# Nanobody design against ribosomal silencing factor RsfS

This site on the actinomycete ribosomal silencing factor RsfS posed a problem of mixed chemistry. Exposed leucines, valines and aromatic rings lay alongside acidic and basic side chains, so a binder had to cover nonpolar surface without stranding polar groups away from water. Every structure and outcome described here was predicted by computation, and none was measured.

Target sequence: MSHSSKSTDVVLEAAAAASSKKAERIEILDVSSLLVITDHFLICSGNTERQVRGISDEIERKLREERGLKPARREGERESRWIVLDFVDFVVHVFHEEERDYYDLERLWSDAPKVPFEDVWEGTDESAAAEATQAS

Starting nanobody sequence: QVQLVESGGGLVQAGGSLRLSCAASGITFSYLQMAWYRQDPGKQRALVARINFGGTTNYDDSVKGRFTISRDNAKNTVHLQMNSLKPEDTAVYYCNAIYVPYLPHYWGQGTQVTVSS

Predicted complex (target, then binder):
Amino acid sequence: MSHSSKSTDVVLEAAAAASSKKAERIEILDVSSLLVITDHFLICSGNTERQVRGISDEIERKLREERGLKPARREGERESRWIVLDFVDFVVHVFHEEERDYYDLERLWSDAPKVPFEDVWEGTDESAAAEATQAS
Amino acid sequence: QVQLVESGGGLVQAGGSLRLSCAASGITFSYLQMAWYRQDPGKQRALVARINFGGTTNYDDSVKGRFTISRDNAKNTVHLQMNSLKPEDTAVYYCNAIYVPYLPHYWGQGTQVTVSS
Repeated sequence: MSHSSKSTDVVLEAAAAASSKKAERIEILDVSSLLVITDHFLICSGNTERQVRGISDEIERKLREERGLKPARREGERESRWIVLDFVDFVVHVFHEEERDYYDLERLWSDAPKVPFEDVWEGTDESAAAEATQAS
Repeated sequence: QVQLVESGGGLVQAGGSLRLSCAASGITFSYLQMAWYRQDPGKQRALVARINFGGTTNYDDSVKGRFTISRDNAKNTVHLQMNSLKPEDTAVYYCNAIYVPYLPHYWGQGTQVTVSS
């Protein structure tokens, strides 16, 4: 319905903001049938604490400027190894890659349908070729 | 209301063993990531051991080989088996849970472990 479409559009904008800061393994999970508290998780990774914070800051900046949205709560910003931005209708998880590998959230939520996100890749052809080879 | 209740602490001689237990209630246990922390007087809580949903563990270097964290999802419990205890292991030990959907931490009230030399 319209609220579901609107929430999906906003989470896709958040994913695009993450991508602009070169976040990796960007996934959007539809958890609306599993949880009553939120509709989507956006999960993504950075390679350093600085990049994790940069991804989180860009998501927050983009949604504030484009949509007038602020997160209802934030967690984990001090250490910047697992940052959560709670936008009520969706929750953003920005991980340092080591913490993401440890916590394995995608395995925990493996029953959640994935919302397609086409990460616009601006890198070299070699990176695209490596990605295609790895995906198979 | 979420509750974490620790038990199993106490006084033990160096070289001895204790088994700490933590029972969780009021929350879906399958979404909890579990850990044990310790607190020394005047210091911040420090991670001792953690265990994810799939059973993967991490340990502070000072306890590797001596402590084992485990979880029993059927009983909603997590345990810390503490072997070869040393006087420097003396601290208040806290059970910790992270509710993964949006990362609030829940804490027990703590259990004292005292290792005499």

Residues are numbered sequentially along each chain, without an antibody numbering scheme. Each trial was made on, and compared with, the best design up to that point, called the template.

## The starting interface

The nanobody's CDR2 surrounded target Tyr102, a helix residue, and its Arg50 formed a salt bridge with target Glu99. In CDR1, Tyr31 covered target Leu35, Leu108 and Trp109. CDR3, which had a Tyr102 of its own, reached from target Leu105 across to the β-strands. All mutations below are in the nanobody.

## The target helices and the neighbouring strands

Trial 1 introduced Val100Asp, which was predicted to impair binding. The CDR3 valine had rested against target Leu105, whereas the mutant could not be docked with confidence. A carboxylate is costly to strip of water, and a leucine neighbour probably offered nothing in return.

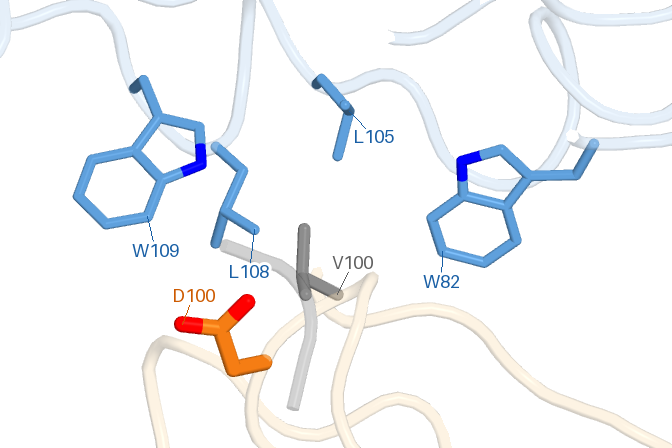
Val100Asp near target Trp82, Leu105, Leu108 and Trp109, with the old side chain in gray, the new one in orange and target residues in blue. Dashes in these pictures mark polar contacts in a single prediction; the discussion ignores those that don't recur across predictions.

Trial 2 combined Ile51Leu and Asn52Arg, and the design ranked lower. Both original CDR2 residues had hydrogen-bonded to target Tyr102, with Asn52 also lying against it. No reliable pose emerged for the mutant. A long arginine may have been unable to reproduce the close fit of asparagine, although the leucine could also have contributed.

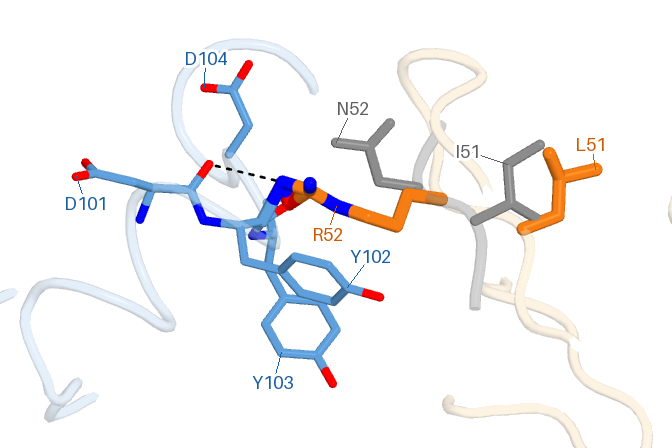
Asn52Arg and Ile51Leu beside target Asp101, Tyr102, Tyr103 and Asp104.

With Phe53His and Leu103Gly in trial 3, predicted affinity rose sharply. His53 kept the phenylalanine's contact with target Leu108 while offering a smaller, more polar ring. Leu103 had touched target Glu75, Trp82 and Val84, but glycine only grazed Trp82. Elsewhere, nanobody Gln33 gained contact with target Tyr102, and nanobody Ile98 with target Tyr103. Arg50 lost its hydrogen bond to target Tyr103, and Pro101 left target Phe41. Glycine may have let CDR3 settle differently, but neither mutation could be credited alone. Both entered the template.

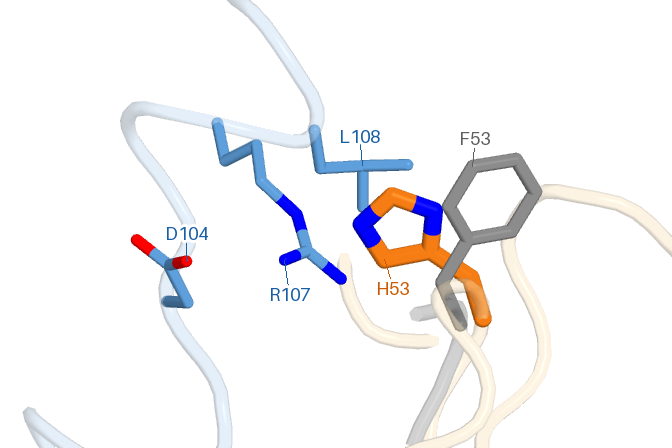
Phe53His near target Asp104, Arg107 and Leu108.

## The CDR3 tip

Trial 4 paired Ile51Asn with Tyr102Phe and was expected to give a much weaker binder. Asn51 retained the backbone hydrogen bond to target Tyr102. The new phenylalanine, like the tyrosine before it, met target Ile37, Asp86 and Val91, and it also reached Thr38. These contacts did not explain the drop. Position 51 usually faces the nanobody core, where an asparagine might have unsettled CDR2.

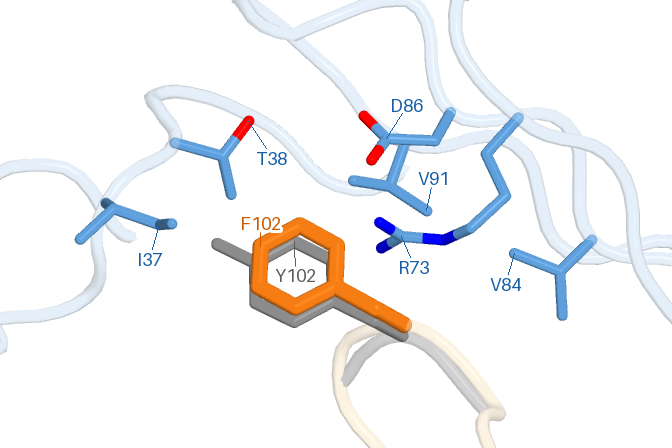
Tyr102Phe among target Ile37, Thr38, Arg73, Asp86 and Val91.

In trial 5, Tyr31Met and Tyr102Ser together ranked far below the template. The first tyrosine had covered target Leu35, Leu108 and Trp109, and the second target Ile37, Asp86 and Val91. The mutant's placement was uncertain. Replacing both rings with a flexible chain and a small polar group plausibly left too much nonpolar surface uncovered.

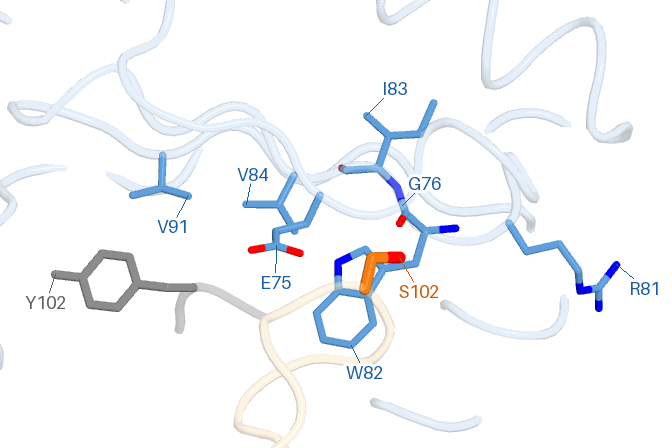
Tyr102Ser, with the variant laid onto the earlier design's pose, shown with target Glu75, Trp82, Val84 and Val91.

## CDR2 and the Glu99 side of the site

Trial 6 made the single mutation Arg50Val, which was expected to hurt badly. Arginine had paired with target Glu99 and lain against target Tyr102. Valine has neither the charge nor the reach for that role, a likely reason why no dependable complex was modelled.

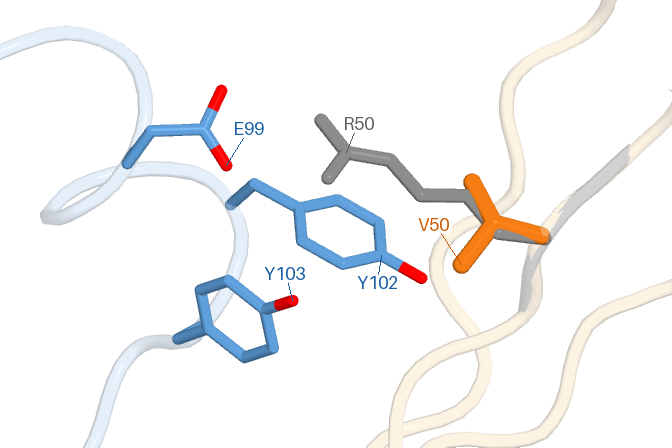
Arg50Val, with the variant laid onto the earlier design's pose, near target Glu99, Tyr102 and Tyr103.

Gly54Trp and Ile98Met followed in trial 7, and predicted affinity fell steeply. Gly54 had just brushed target Arg107, while Ile98 had contacted target Trp82 and Tyr103. The mutant found no convincing pose. Tryptophan may have strained a CDR2 turn suited to glycine, or methionine may have fitted the aromatic pair less well.

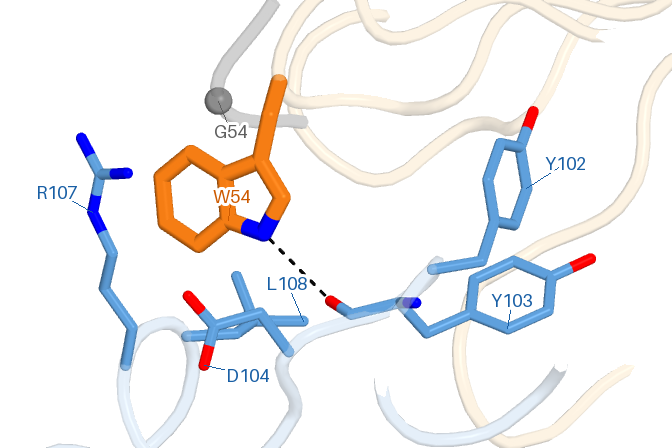
Gly54Trp near target Tyr102, Asp104, Arg107 and Leu108.

Trial 8 tested Arg50Lys with Ile51Leu, a pair predicted to impair binding severely. The template's salt bridge to target Glu99 and backbone hydrogen bond to target Tyr102 could not be assessed in the mutant, whose position was unresolved. Lysine keeps the charge but lacks arginine's flat, hydrogen-bonding guanidinium group. That difference may have mattered, although Ile51Leu confounded the comparison.

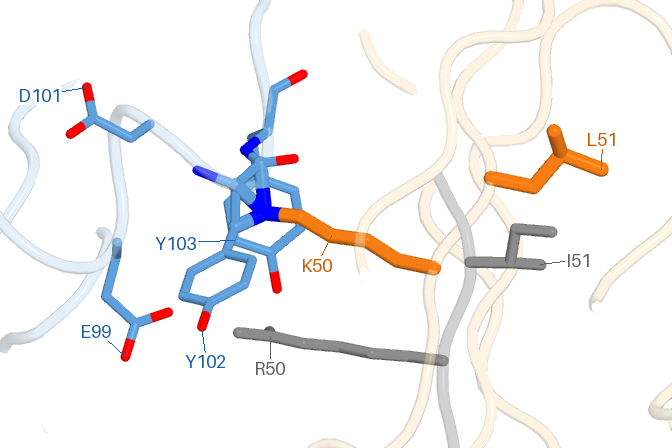
Arg50Lys and Ile51Leu beside target Glu99, Asp101, Tyr102 and Tyr103.

## CDR3 and CDR1 on the hydrophobic surface

Trial 9 brought in Val100Leu and Tyr102Leu, and the result was expected to be a stronger binder. Val100 had by then been touching target Trp82, Leu105 and Leu108, and the longer leucine reached Tyr103 as well. Leu102 kept target Ile37 and Val91, gave up Asp86, and made a backbone hydrogen bond to Arg73. Nanobody Tyr99 and Pro101 gained contact with target Ile37, and Pro101 returned to Phe41. The two leucines together appeared to seat the loop more snugly, and both were carried forward.

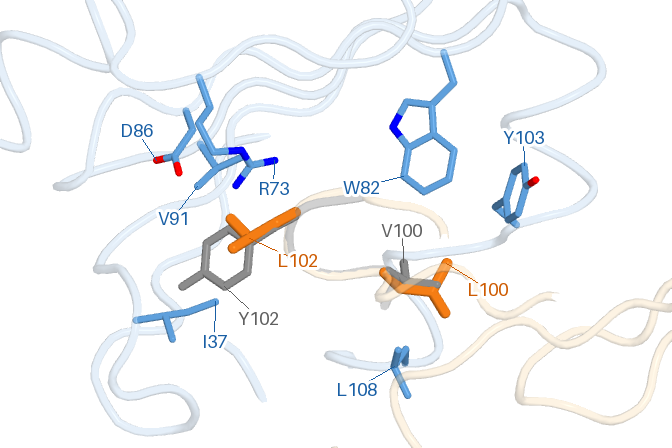
Tyr102Leu and Val100Leu among target Ile37, Arg73, Trp82, Val91, Tyr103 and Leu108.

Tyr31Phe, alone in trial 10, ranked much lower. The ring still met target Leu35, Leu108 and Trp109, but in CDR3, Pro101 lost target Phe41 and Leu102 lost target Val91. Since only a hydroxyl had been removed, it may have helped hold the neighbouring loop in place. The contacts at position 31 did not themselves account for the effect.

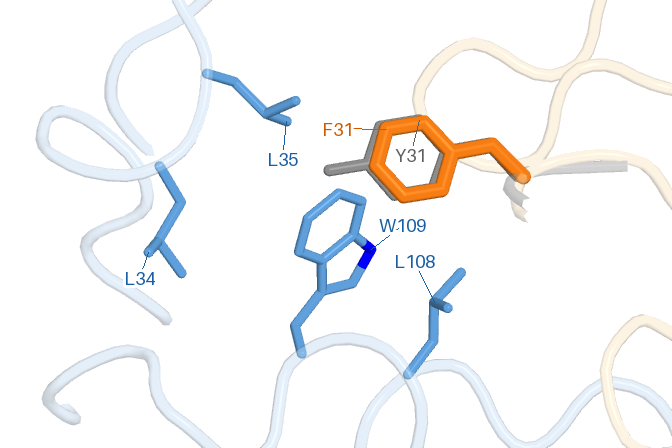
Tyr31Phe beside target Leu34, Leu35, Leu108 and Trp109.

Trial 11 made Gln33His, which was predicted to improve binding. Glutamine and histidine each hydrogen-bonded to target Tyr102 and touched both it and target Tyr103, so the contacts offered no clear explanation. A rigid imidazole may have fitted the aromatic pair better while preserving the polar link. His33 joined the template.

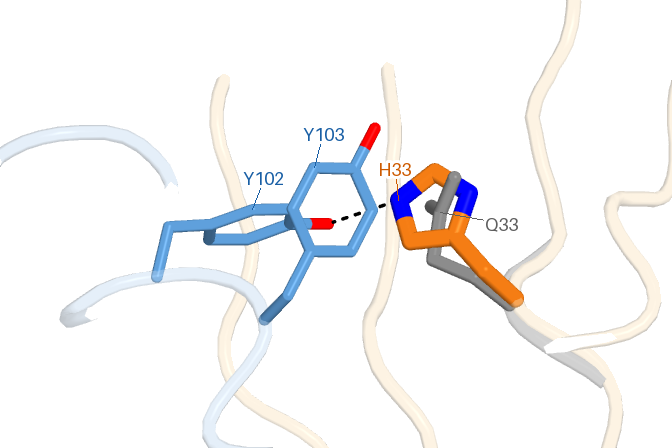
Gln33His against target Tyr102 and Tyr103.

Leu100Gln, in trial 12, lowered predicted affinity greatly. In this template the leucine contacted target Trp82, Tyr103 and Leu108. Glutamine kept Leu108 but shifted toward Leu105 and Trp109, hydrogen-bonding to the latter. Nanobody His33 also lost its hydrogen bond and packing with target Tyr102. The new bond apparently did not repay these losses, and as with aspartate, a polar group seemed ill suited to this nonpolar hollow.

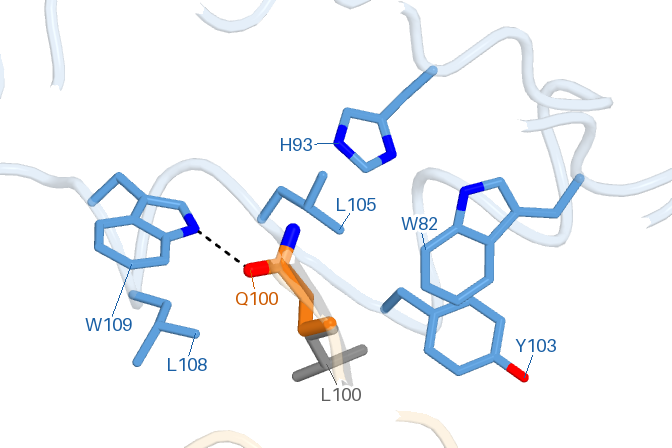
Leu100Gln among target Trp82, Tyr103, Leu105, Leu108 and Trp109.

## CDR2 and the edges of the site

Trial 13 combined Arg50Lys with Gly54Trp and was expected to hurt considerably. Lysine stayed against target Tyr102 but formed no salt bridge with Glu99. Tryptophan pressed against target Arg107 and Leu108, where glycine had scarcely reached Arg107. Meanwhile, Ile51 lost its backbone hydrogen bond to target Tyr102, and His53 lost those it made in the template to the backbone of target Tyr103 and Asp104. Added bulk seemed a poor exchange for this polar network, though the two mutations' effects could not be separated.

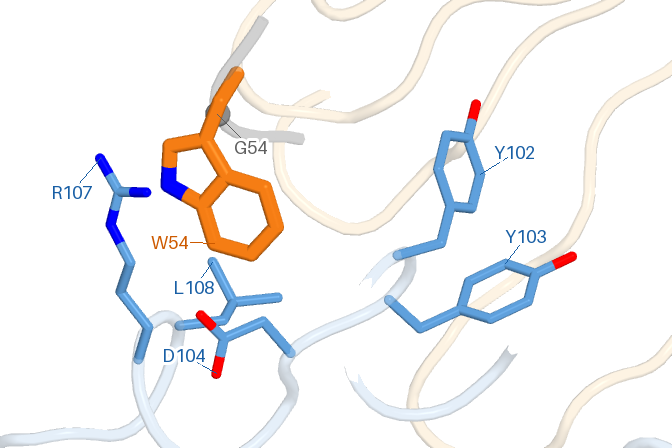
Gly54Trp beside target Tyr103, Asp104, Arg107 and Leu108.

Ser30Asn and Arg50Ile, in trial 14, gave what was expected to be a far weaker binder. Ser30 had only skimmed target Leu108, whereas Arg50 had engaged target Glu99 and Tyr102. The mutant yielded no trustworthy binding mode. Loss of the salt bridge was the likelier cause, given the result with valine, but an effect of Asn30 was not excluded.

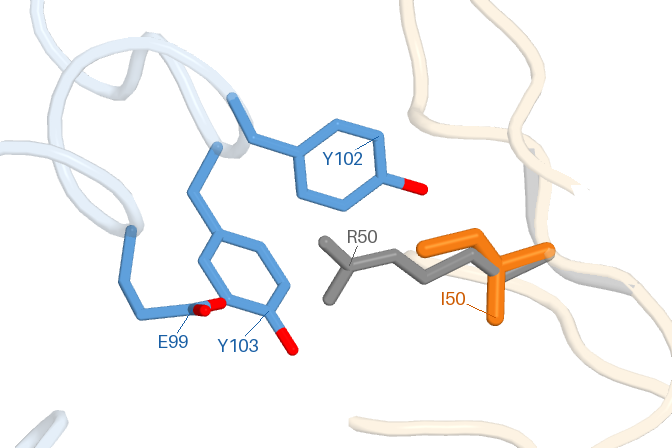
Arg50Ile, with the variant laid onto the earlier design's pose, near target Glu99, Tyr102 and Tyr103.

Trial 15 introduced Asn58Val and Leu102Ile, leaving predicted affinity about unchanged. Valine touched target Tyr102 as asparagine had. Isoleucine retained target Val91 and the backbone hydrogen bond to Arg73, but lost Ile37. Both positions seemed to tolerate these similarly sized replacements, unless their effects cancelled. The template stayed as it was.

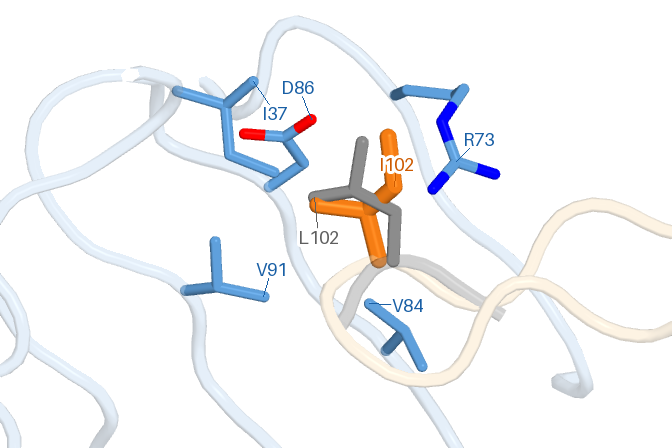
Leu102Ile near target Ile37, Arg73, Asp86 and Val91.

In trial 16, Tyr31Trp with Pro101Ile ranked far lower. Trp31 kept target Leu35 and Leu108 but lost Trp109. Ile101 preserved the proline's contacts with target Phe41 and Trp109 and its backbone hydrogen bond to His93, and added Leu35 and Ile37. Nanobody Pro104 also reached target Arg73. The extra contacts did not translate into a predicted gain, perhaps because CDR3 lost proline's rigidity or the larger ring fitted poorly.

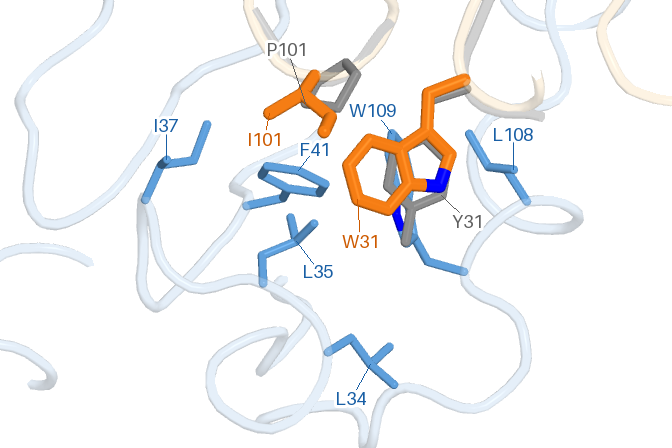
Pro101Ile and Tyr31Trp among target Leu35, Ile37, Phe41, Leu108 and Trp109.

## The resulting complex

The best design overall was the template from trial 11, carrying Gln33His, Phe53His, Val100Leu, Tyr102Leu and Leu103Gly. It ranked far above the starting nanobody, and its interface was predicted with confidence.

Final sequence: QVQLVESGGGLVQAGGSLRLSCAASGITFSYLHMAWYRQDPGKQRALVARINHGGTTNYDDSVKGRFTISRDNAKNTVHLQMNSLKPEDTAVYYCNAIYLPLGPHYWGQGTQVTVSS

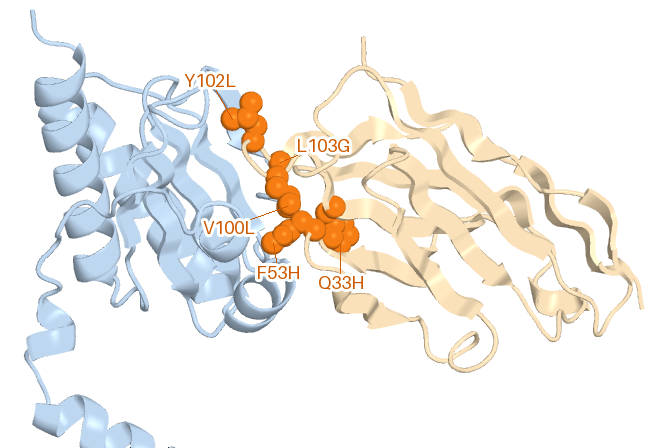
The whole final complex, with the target in pale blue, the nanobody in pale orange and the side chains that differ from the start as orange spheres.

## What the site wants from a binder

Around target Glu99 and Tyr102, the predictions favored precise polar contacts. Nanobody Arg50 supplied the salt bridge, and every design that replaced it ranked far lower, even with lysine. Ile51 and Asn52 hydrogen-bonded to target Tyr102, and His33 was preferred to glutamine beside it. His53 reached the backbone of target Tyr103 and Asp104, although it was only tested together with Gly103.

Across target Ile37, Trp82, Val91, Tyr103 and Leu108, the predictions favored medium-sized aliphatic side chains from CDR3: isoleucine at 98, leucine at 100, and leucine or possibly isoleucine at 102. They also favored keeping nanobody Pro101 against target Phe41 and Trp109, and Tyr31, hydroxyl included, over target Leu35, Leu108 and Trp109.

The changes to avoid, on these predictions, were a charged or polar residue at nanobody position 100, any replacement of Arg50, and phenylalanine at 31. Tryptophan at 54 and substitutions at 51 also appeared only in lower-ranked designs, but always alongside another mutation, so the case against them was less certain.